Binder mutations against L-rhamnose mutarotase

The target is L-rhamnose mutarotase from Streptomycetaceae.

Target sequence: MDDSTPGTTRPSGGTHVTGRRTRLRPGLEARYETVHARIPEPVFEALRACGVVSWRIWRDGRSLFHCIETERGYDAMVERIVALGPIDPEWDATIAALLEQDEEADALLPAVWTMDRTRQYAGAAGTGPAAPA

Starting binder sequence: SFREAMRRTKALFEELEAGRLPPAGKRELPRYIREASEEAVAAGDLAGGFEAAIYLLRSIQIAEERGDDRFLAALRRVKALPAMERIRRRVRLV

All structures and binding effects here are computed rather than measured, and may be mistaken.

1. In the starting binder, R58 rests on target A83 and hydrogen-bonds to the backbone of A83 and L84. Binder R89 pairs with target D75 and touches L108, while binder V91 lies against target V78 and V82 and makes a backbone hydrogen bond to R20. True or false: R58A, R89K and V91E together would favor binding. False; they are predicted to disfavor it. No reliable bound structure emerges. Placing glutamate against two valines may be costly, but the mutations cannot be judged separately.

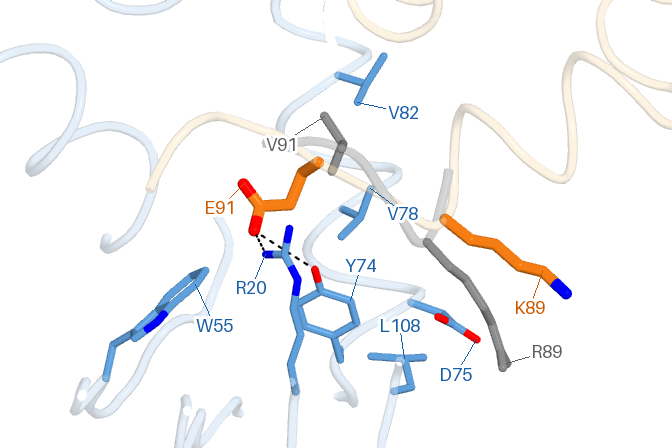
V91E and R89K, with old side chains in gray, new ones in orange, and target residues including R20, D75, V78 and V82 in blue. Each close-up shows one of several predicted models, with close polar atoms joined by dashes; only those that persist from model to model count as bonds in the text.

2. Binder I54, in helix 3, contacts target V82, G85 and P86. Does I54L improve, impair or maintain binding relative to the parent sequence, the best design so far? It likely impairs it, according to the prediction. The mutant cannot be placed on the target with confidence, so no contacts explain why such a conservative change matters.

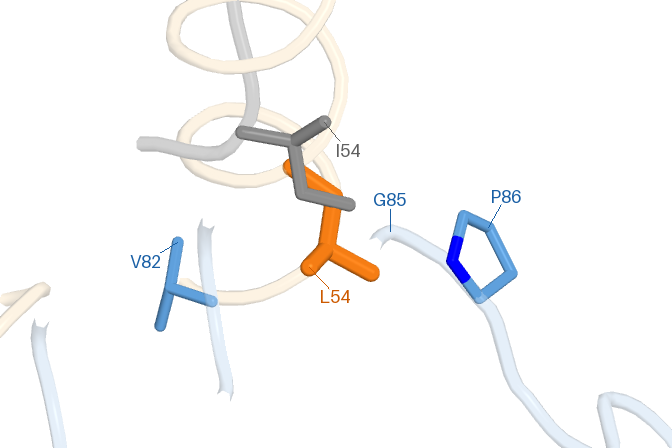
I54L beside target V82, G85 and P86.

3. L93, in the binder's C-terminal tail, sits among target L47, W55, M77 and I81 and makes a backbone hydrogen bond to W91. Does the L93R mutant gain or lose affinity? It loses predicted affinity, and its binding position is uncertain. A pocket lined with aliphatic and aromatic groups probably offers little compensation for stripping water from a charged side chain.

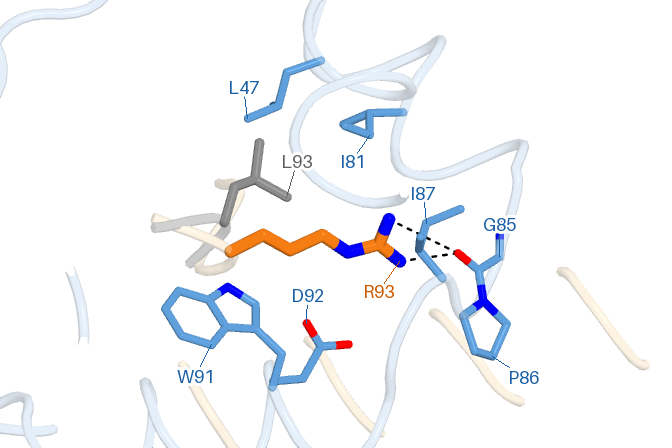
L93R with target L47, I81, W91 and D92.

4. Binder L57, in helix 3, lies across E79, V82 and A83 of a target helix. Should we expect L57E to leave binding intact, or change it? The predicted change is for the worse. There is no dependable model of the complex, but glutamate would plausibly give up nonpolar contact while bringing a like charge toward target E79.

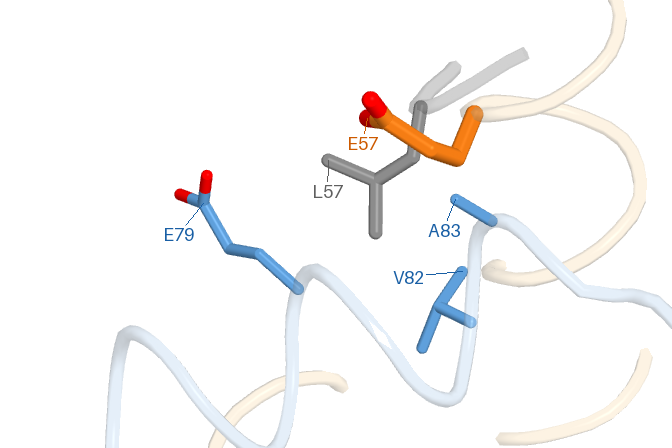
L57E beside target E79, V82 and A83.

5. L93E puts an acid in place of the binder leucine that fills the pocket of target L47, W55, M77 and I81. What is the binding outcome? A predicted reduction, with no well-defined complex. Since both charges fare worse than leucine, the pocket appears to need a nonpolar occupant.

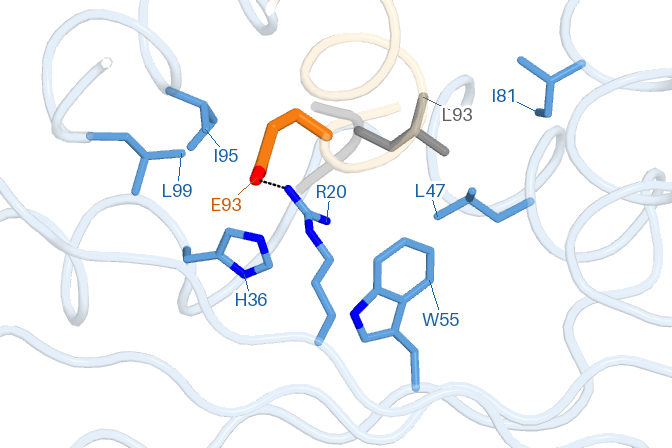
L93E with target R20, L47, W55 and I81.

6. Binder F50, in helix 3, leans on target V82. True or false: relative to the parent sequence, F50Y would favor binding. True; the predicted gain is large, and F50Y is carried forward. Y50 still leans on target V82, so that contact does not explain the difference. Tyrosine keeps the ring and adds a hydroxyl, which may suit a partly polar setting.

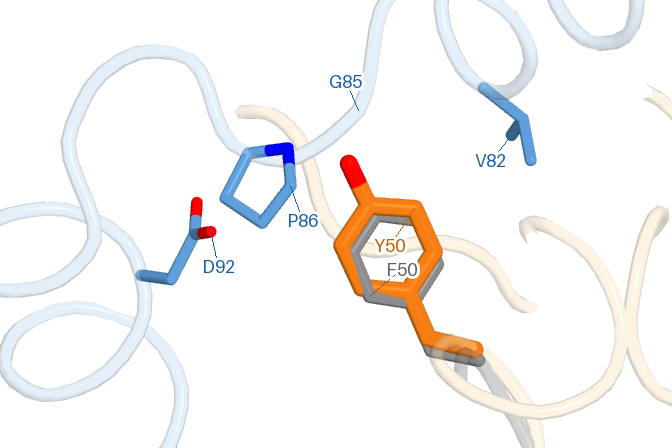
F50Y with target V82, G85, P86 and D92.

7. Binder I54 contacts target V82, G85 and P86, and binder R90 holds target E103 through packing, a salt bridge and a hydrogen bond to its backbone. Binder R92, though near the like charge of target R20, touches L99, bonds to the E100 backbone and pairs with D106. Do I54F, R90K and R92S together improve, impair or maintain binding? They are expected to impair it. F54 meets target A83, L84 and G85, K90 bonds to the backbone of target Q101, and S92 makes only glancing contact. Binder L93 also loses target W55 and M77. The missing salt bridges and looser pocket fit are plausible causes, though no single mutation can be blamed.

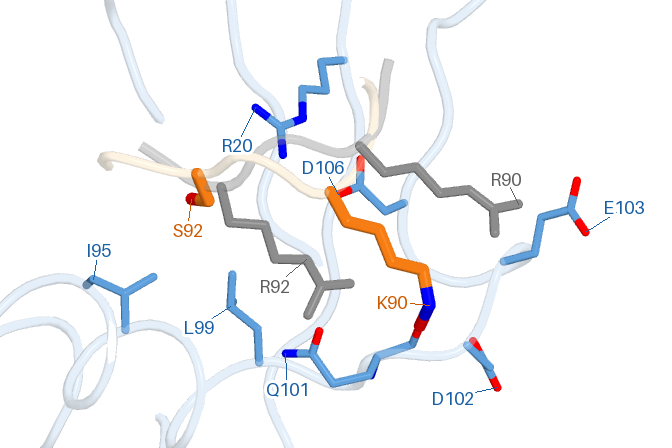
R92S and R90K with target R20, L99, Q101, E103 and D106.

8. Binder I54 offers only a hydrocarbon side chain to target V82, G85 and P86. Does the I54H mutant gain or lose affinity? It gains a great deal of predicted affinity and becomes the parent sequence. H54 stays against target G85 and hydrogen-bonds to the backbone of V82 and A83. Elsewhere, binder R90 gains packing and a salt bridge with target D106, while binder R58 loses its bond to target A83. Backbone carbonyls at the end of a helix often lack partners, and histidine probably serves them as isoleucine, leucine and phenylalanine cannot.

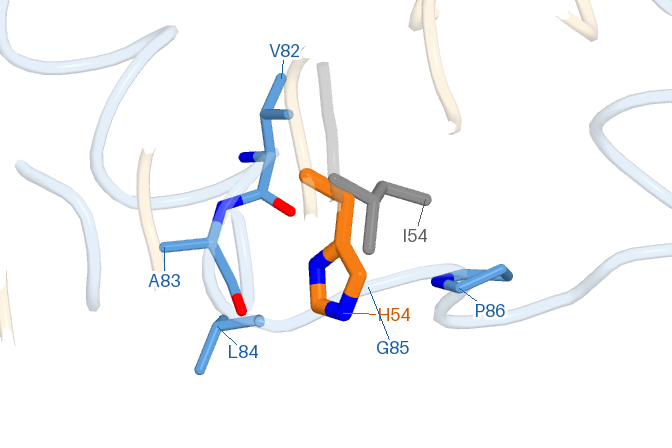
I54H beside target V82, A83, L84, G85 and P86.

9. Binder R90, in helix 5, now lies against target E103 and D106, pairs with D106 and bonds to the Q101 backbone. Should we expect R90A to leave binding intact, or change it? Predicted binding changes for the worse. A90 only grazes target R20 and D106, and binder Y50 loses a hydrogen bond that it makes to the target G85 backbone in the parent. New contacts from binder L46 to target Q101 and binder V94 to target I57 apparently cannot replace a long cation on this acidic patch.

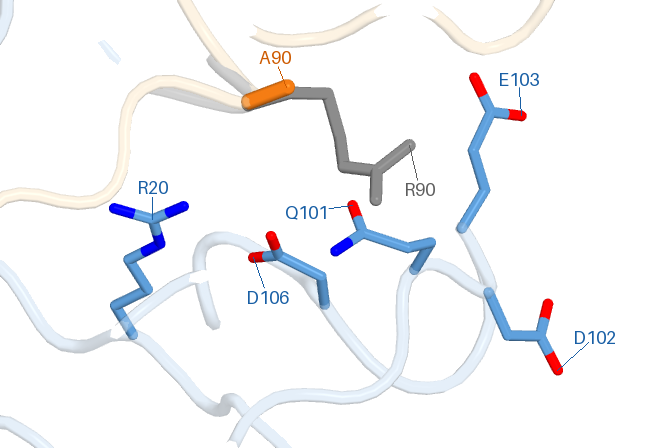
R90A with target R20, Q101, E103 and D106.

10. Binder R86, also in helix 5, forms a salt bridge with target E103. What is the binding outcome of R86F? A computed reduction. F86 scarcely reaches target E103. The likely cost is trading a positive charge near an acidic surface for a nonpolar ring with little to rest on.

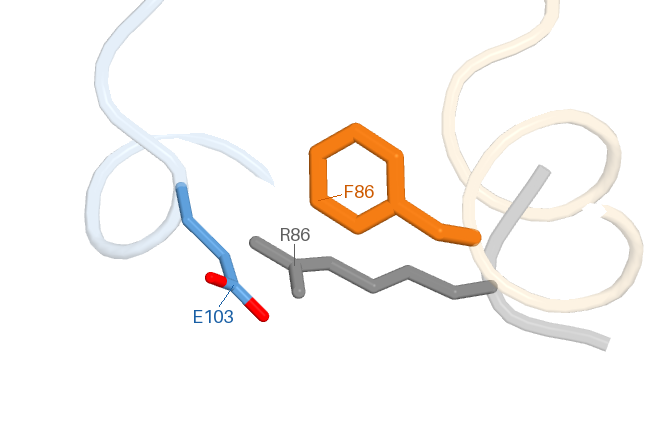
R86F beside target E103.

11. In the current parent, binder R89 touches target L108 and makes a backbone hydrogen bond to target R20. True or false: R89Y would favor binding. False; it is predicted to disfavor binding strongly. Y89 keeps contact with target L108 and bonds to its backbone, but the R20 bond disappears. Binder R90 also loses its salt bridge to target D106, and binder V91 leaves target V82. Accommodating the ring seems to disturb the neighboring residues.

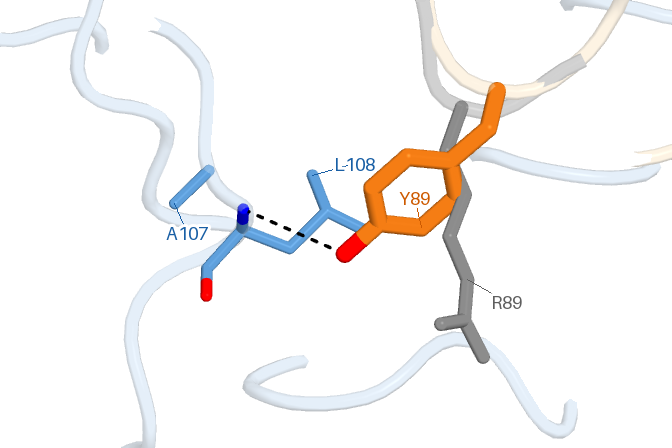
R89Y beside target A107 and L108.

12. Binder K79, in helix 4, pairs with target E79. Does K79N improve, impair or maintain binding? It is expected to impair binding severely. N79 hardly contacts target E79, and binder Y50 gains a hydrogen bond to the target I81 backbone. Asparagine is shorter than lysine and neutral, so the lost salt bridge is the most likely cause.

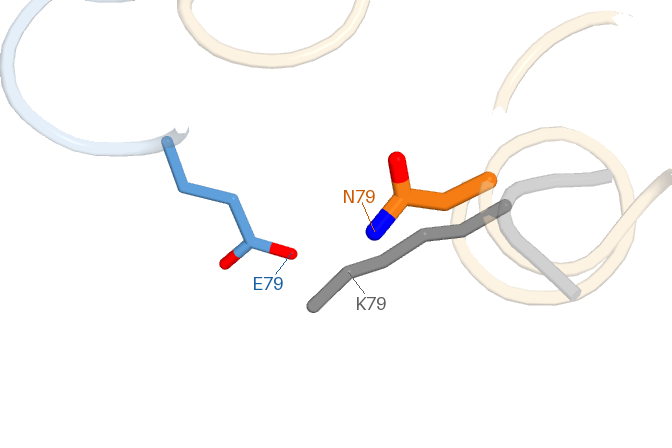
Binder K79N beside target E79.

13. Binder R92, in the tail, sits near target R20, rests on L99, bonds to the E100 backbone and pairs with D106. Does the R92L mutant gain or lose affinity? It loses predicted affinity by a wide margin. L92 makes a backbone bond to target R20 and takes over the pocket of L47, W55, M77 and I81, while binder L93 moves to target I95 and A96. Binder R89 and R90 lose their holds on target L108 and D106, respectively. The tail appears to slip by one residue, suggesting that arginine helps set its alignment as well as supplying charge.

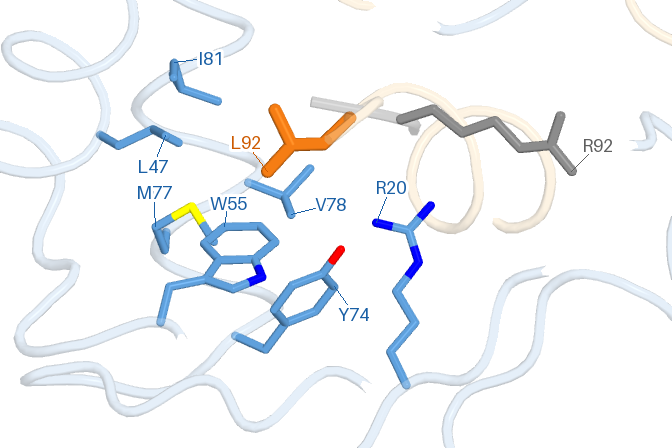
R92L with target R20, L47, W55, M77 and I81.

14. Binder L57 covers target E79, V82 and A83, binder R92 engages target L99, E100 and D106, and binder L93 fills the nonpolar pocket. Should we expect L57I, R92K and L93A together to leave binding intact, or change it? They change predicted binding much for the worse. I57 keeps the same partners, but K92 switches to target D92, and A93 only brushes target R20, W91, I95 and L99. Both the vacated pocket and the redirected charge could contribute, and this mutant does not separate them.

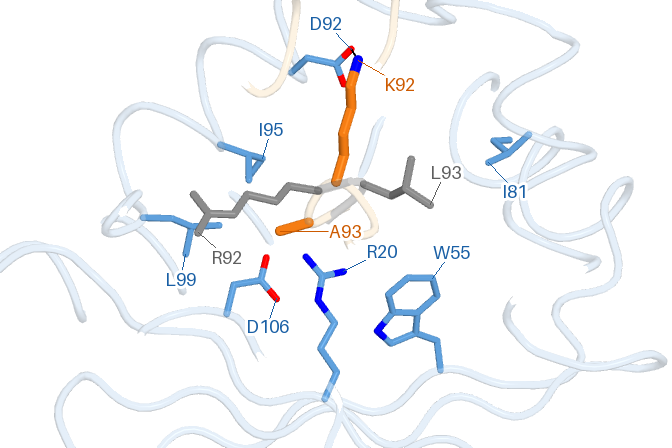
R92K and L93A with target W55, I81, D92, L99 and D106.

15. Binder H54 bonds to the backbone of target V82 and A83 and touches G85. Binder R58 rests on target A83, and binder R90 engages target Q101, E103 and D106. What is the binding outcome of H54Y, R58L and R90K together? A large predicted reduction. The modelled complex is too uncertain to read contacts from. Tyrosine may not reproduce histidine's bonding geometry, nor lysine that of arginine, but the share of each mutation is unknown.

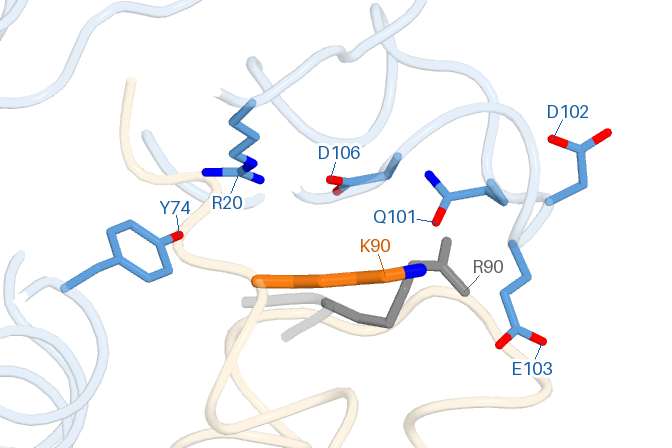
R90K with target R20, Q101, E103 and D106.

16. Binder L46, in helix 3, now makes only faint contact with target Q101. True or false: L46F would favor binding. False; the prediction is that it would disfavor it. F46 does settle against target Q101, but binder L57 loses target A83 and binder V91 loses target V82. Extra bulk at the edge may shift the binder away from more useful central contacts.

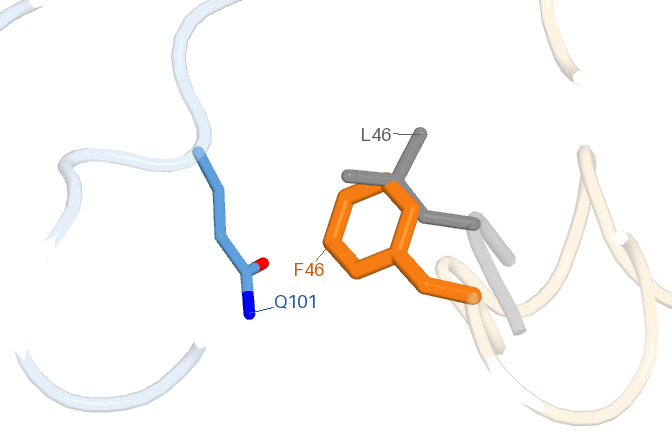
L46F beside target Q101.

17. Binder R90 spans target Q101, E103 and D106, forming a salt bridge with the last. Does R90H improve, impair or maintain binding? It likely impairs it, as modelled. H90 only skims target R20, E103 and D106, and binder R89 comes away from target L108. Histidine is shorter and mostly uncharged, so, like alanine, it probably lacks the reach and charge this patch favors.

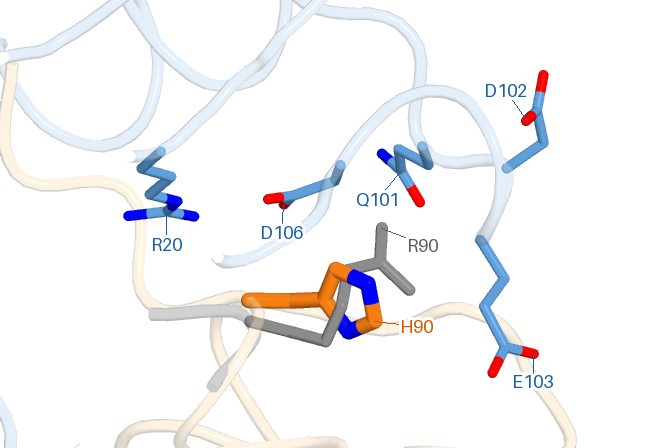
R90H with target R20, Q101, E103 and D106.

18. Binder V91, at the start of the tail, fits against target V78 and V82 and makes a backbone bond to R20. Does the V91Y mutant gain or lose affinity? Its predicted affinity falls sharply. Y91 has backbone hydrogen bonds with target R20 and Y74 and lies on V78 and I81. However, binder Y50 loses its packing against target V82 and P86 and its bond to G85. The large ring seems to fit only at the expense of helix 3.

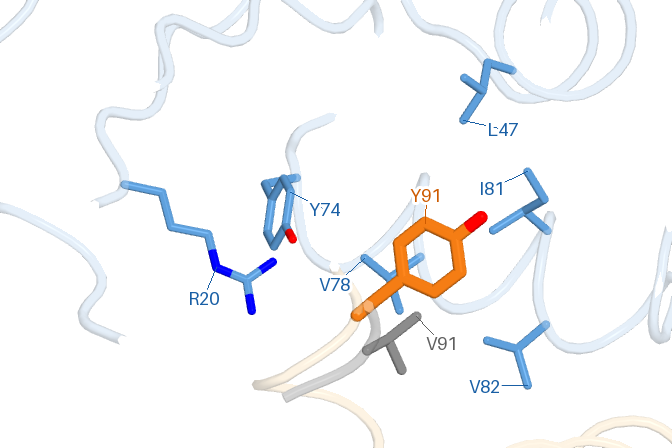
V91Y with target R20, Y74, V78, I81 and V82.

19. Binder Y50 contacts target V82, G85 and P86 and bonds to the G85 backbone. Binder A53 scarcely reaches target V82, and binder R86 pairs with target E103. Should we expect Y50R, A53L and R86K together to leave binding intact, or change it? The predicted change is for the better, and all three are carried forward. R50 keeps contact with target V82 and forms a salt bridge with D92, L53 packs against target V82, and K86 makes little contact with target E103. Binder H54 trades packing on target G85 for A83, and binder R88 gains target D75. Binder L57 loses target A83, and binder V91 loses its bond to target R20. The new charge pair and fuller cover of target V82 may outweigh the losses, though no mutation is tested alone.

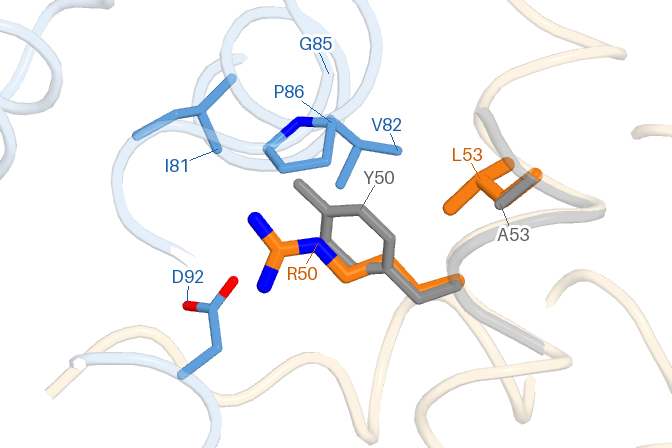
Y50R and A53L with target I81, V82, G85, P86 and D92.

Mutant 19 is the best design overall. It differs from the start by F50R, A53L, I54H and R86K, is predicted to bind far better, and has a confidently modelled interface.

Final binder sequence: SFREAMRRTKALFEELEAGRLPPAGKRELPRYIREASEEAVAAGDLAGGREALHYLLRSIQIAEERGDDRFLAALRRVKALPAMEKIRRRVRLV

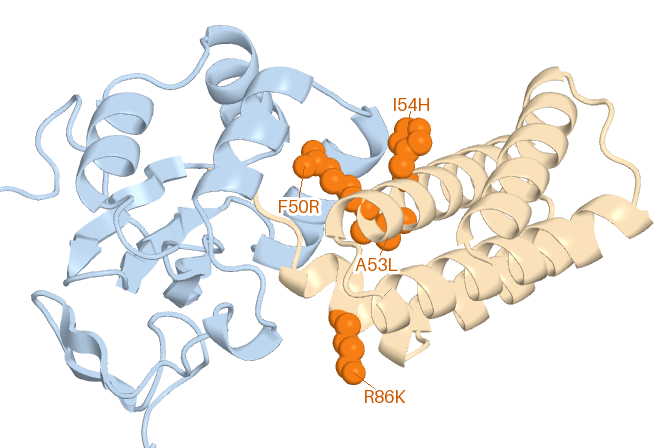
The whole final complex, with the target in pale blue, the binder in pale orange and the side chains that differ from the start as orange spheres.

In the binder's tail, the predictions favor alternating charged and nonpolar side chains. R90 and R92 reach target D106 and nearby backbone, compact V91 fits against target V78 and V82, and L93 fills the pocket of target L47, W55, M77 and I81. Binder V94, never varied, adds contact with target H36 and W55.

On helix 3, they favor nonpolar cover of target V82, supplied by binder L57 and L53, and a histidine at 54 that bonds to the target backbone. At binder position 50, tyrosine is preferred to phenylalanine, while arginine has support only together with L53 and K86. Around this core, positive side chains suit the target's acids: binder K79 and R88 pair with target E79, and binder R89 with target D75.

The predictions argue against charge at binder position 93, an acid at 57, a competing leucine at 92, shorter neutral residues at 79 or 90, and aromatic rings at 46, 86, 89 or 91. A larger side chain that gains a local contact here often costs others elsewhere in the interface.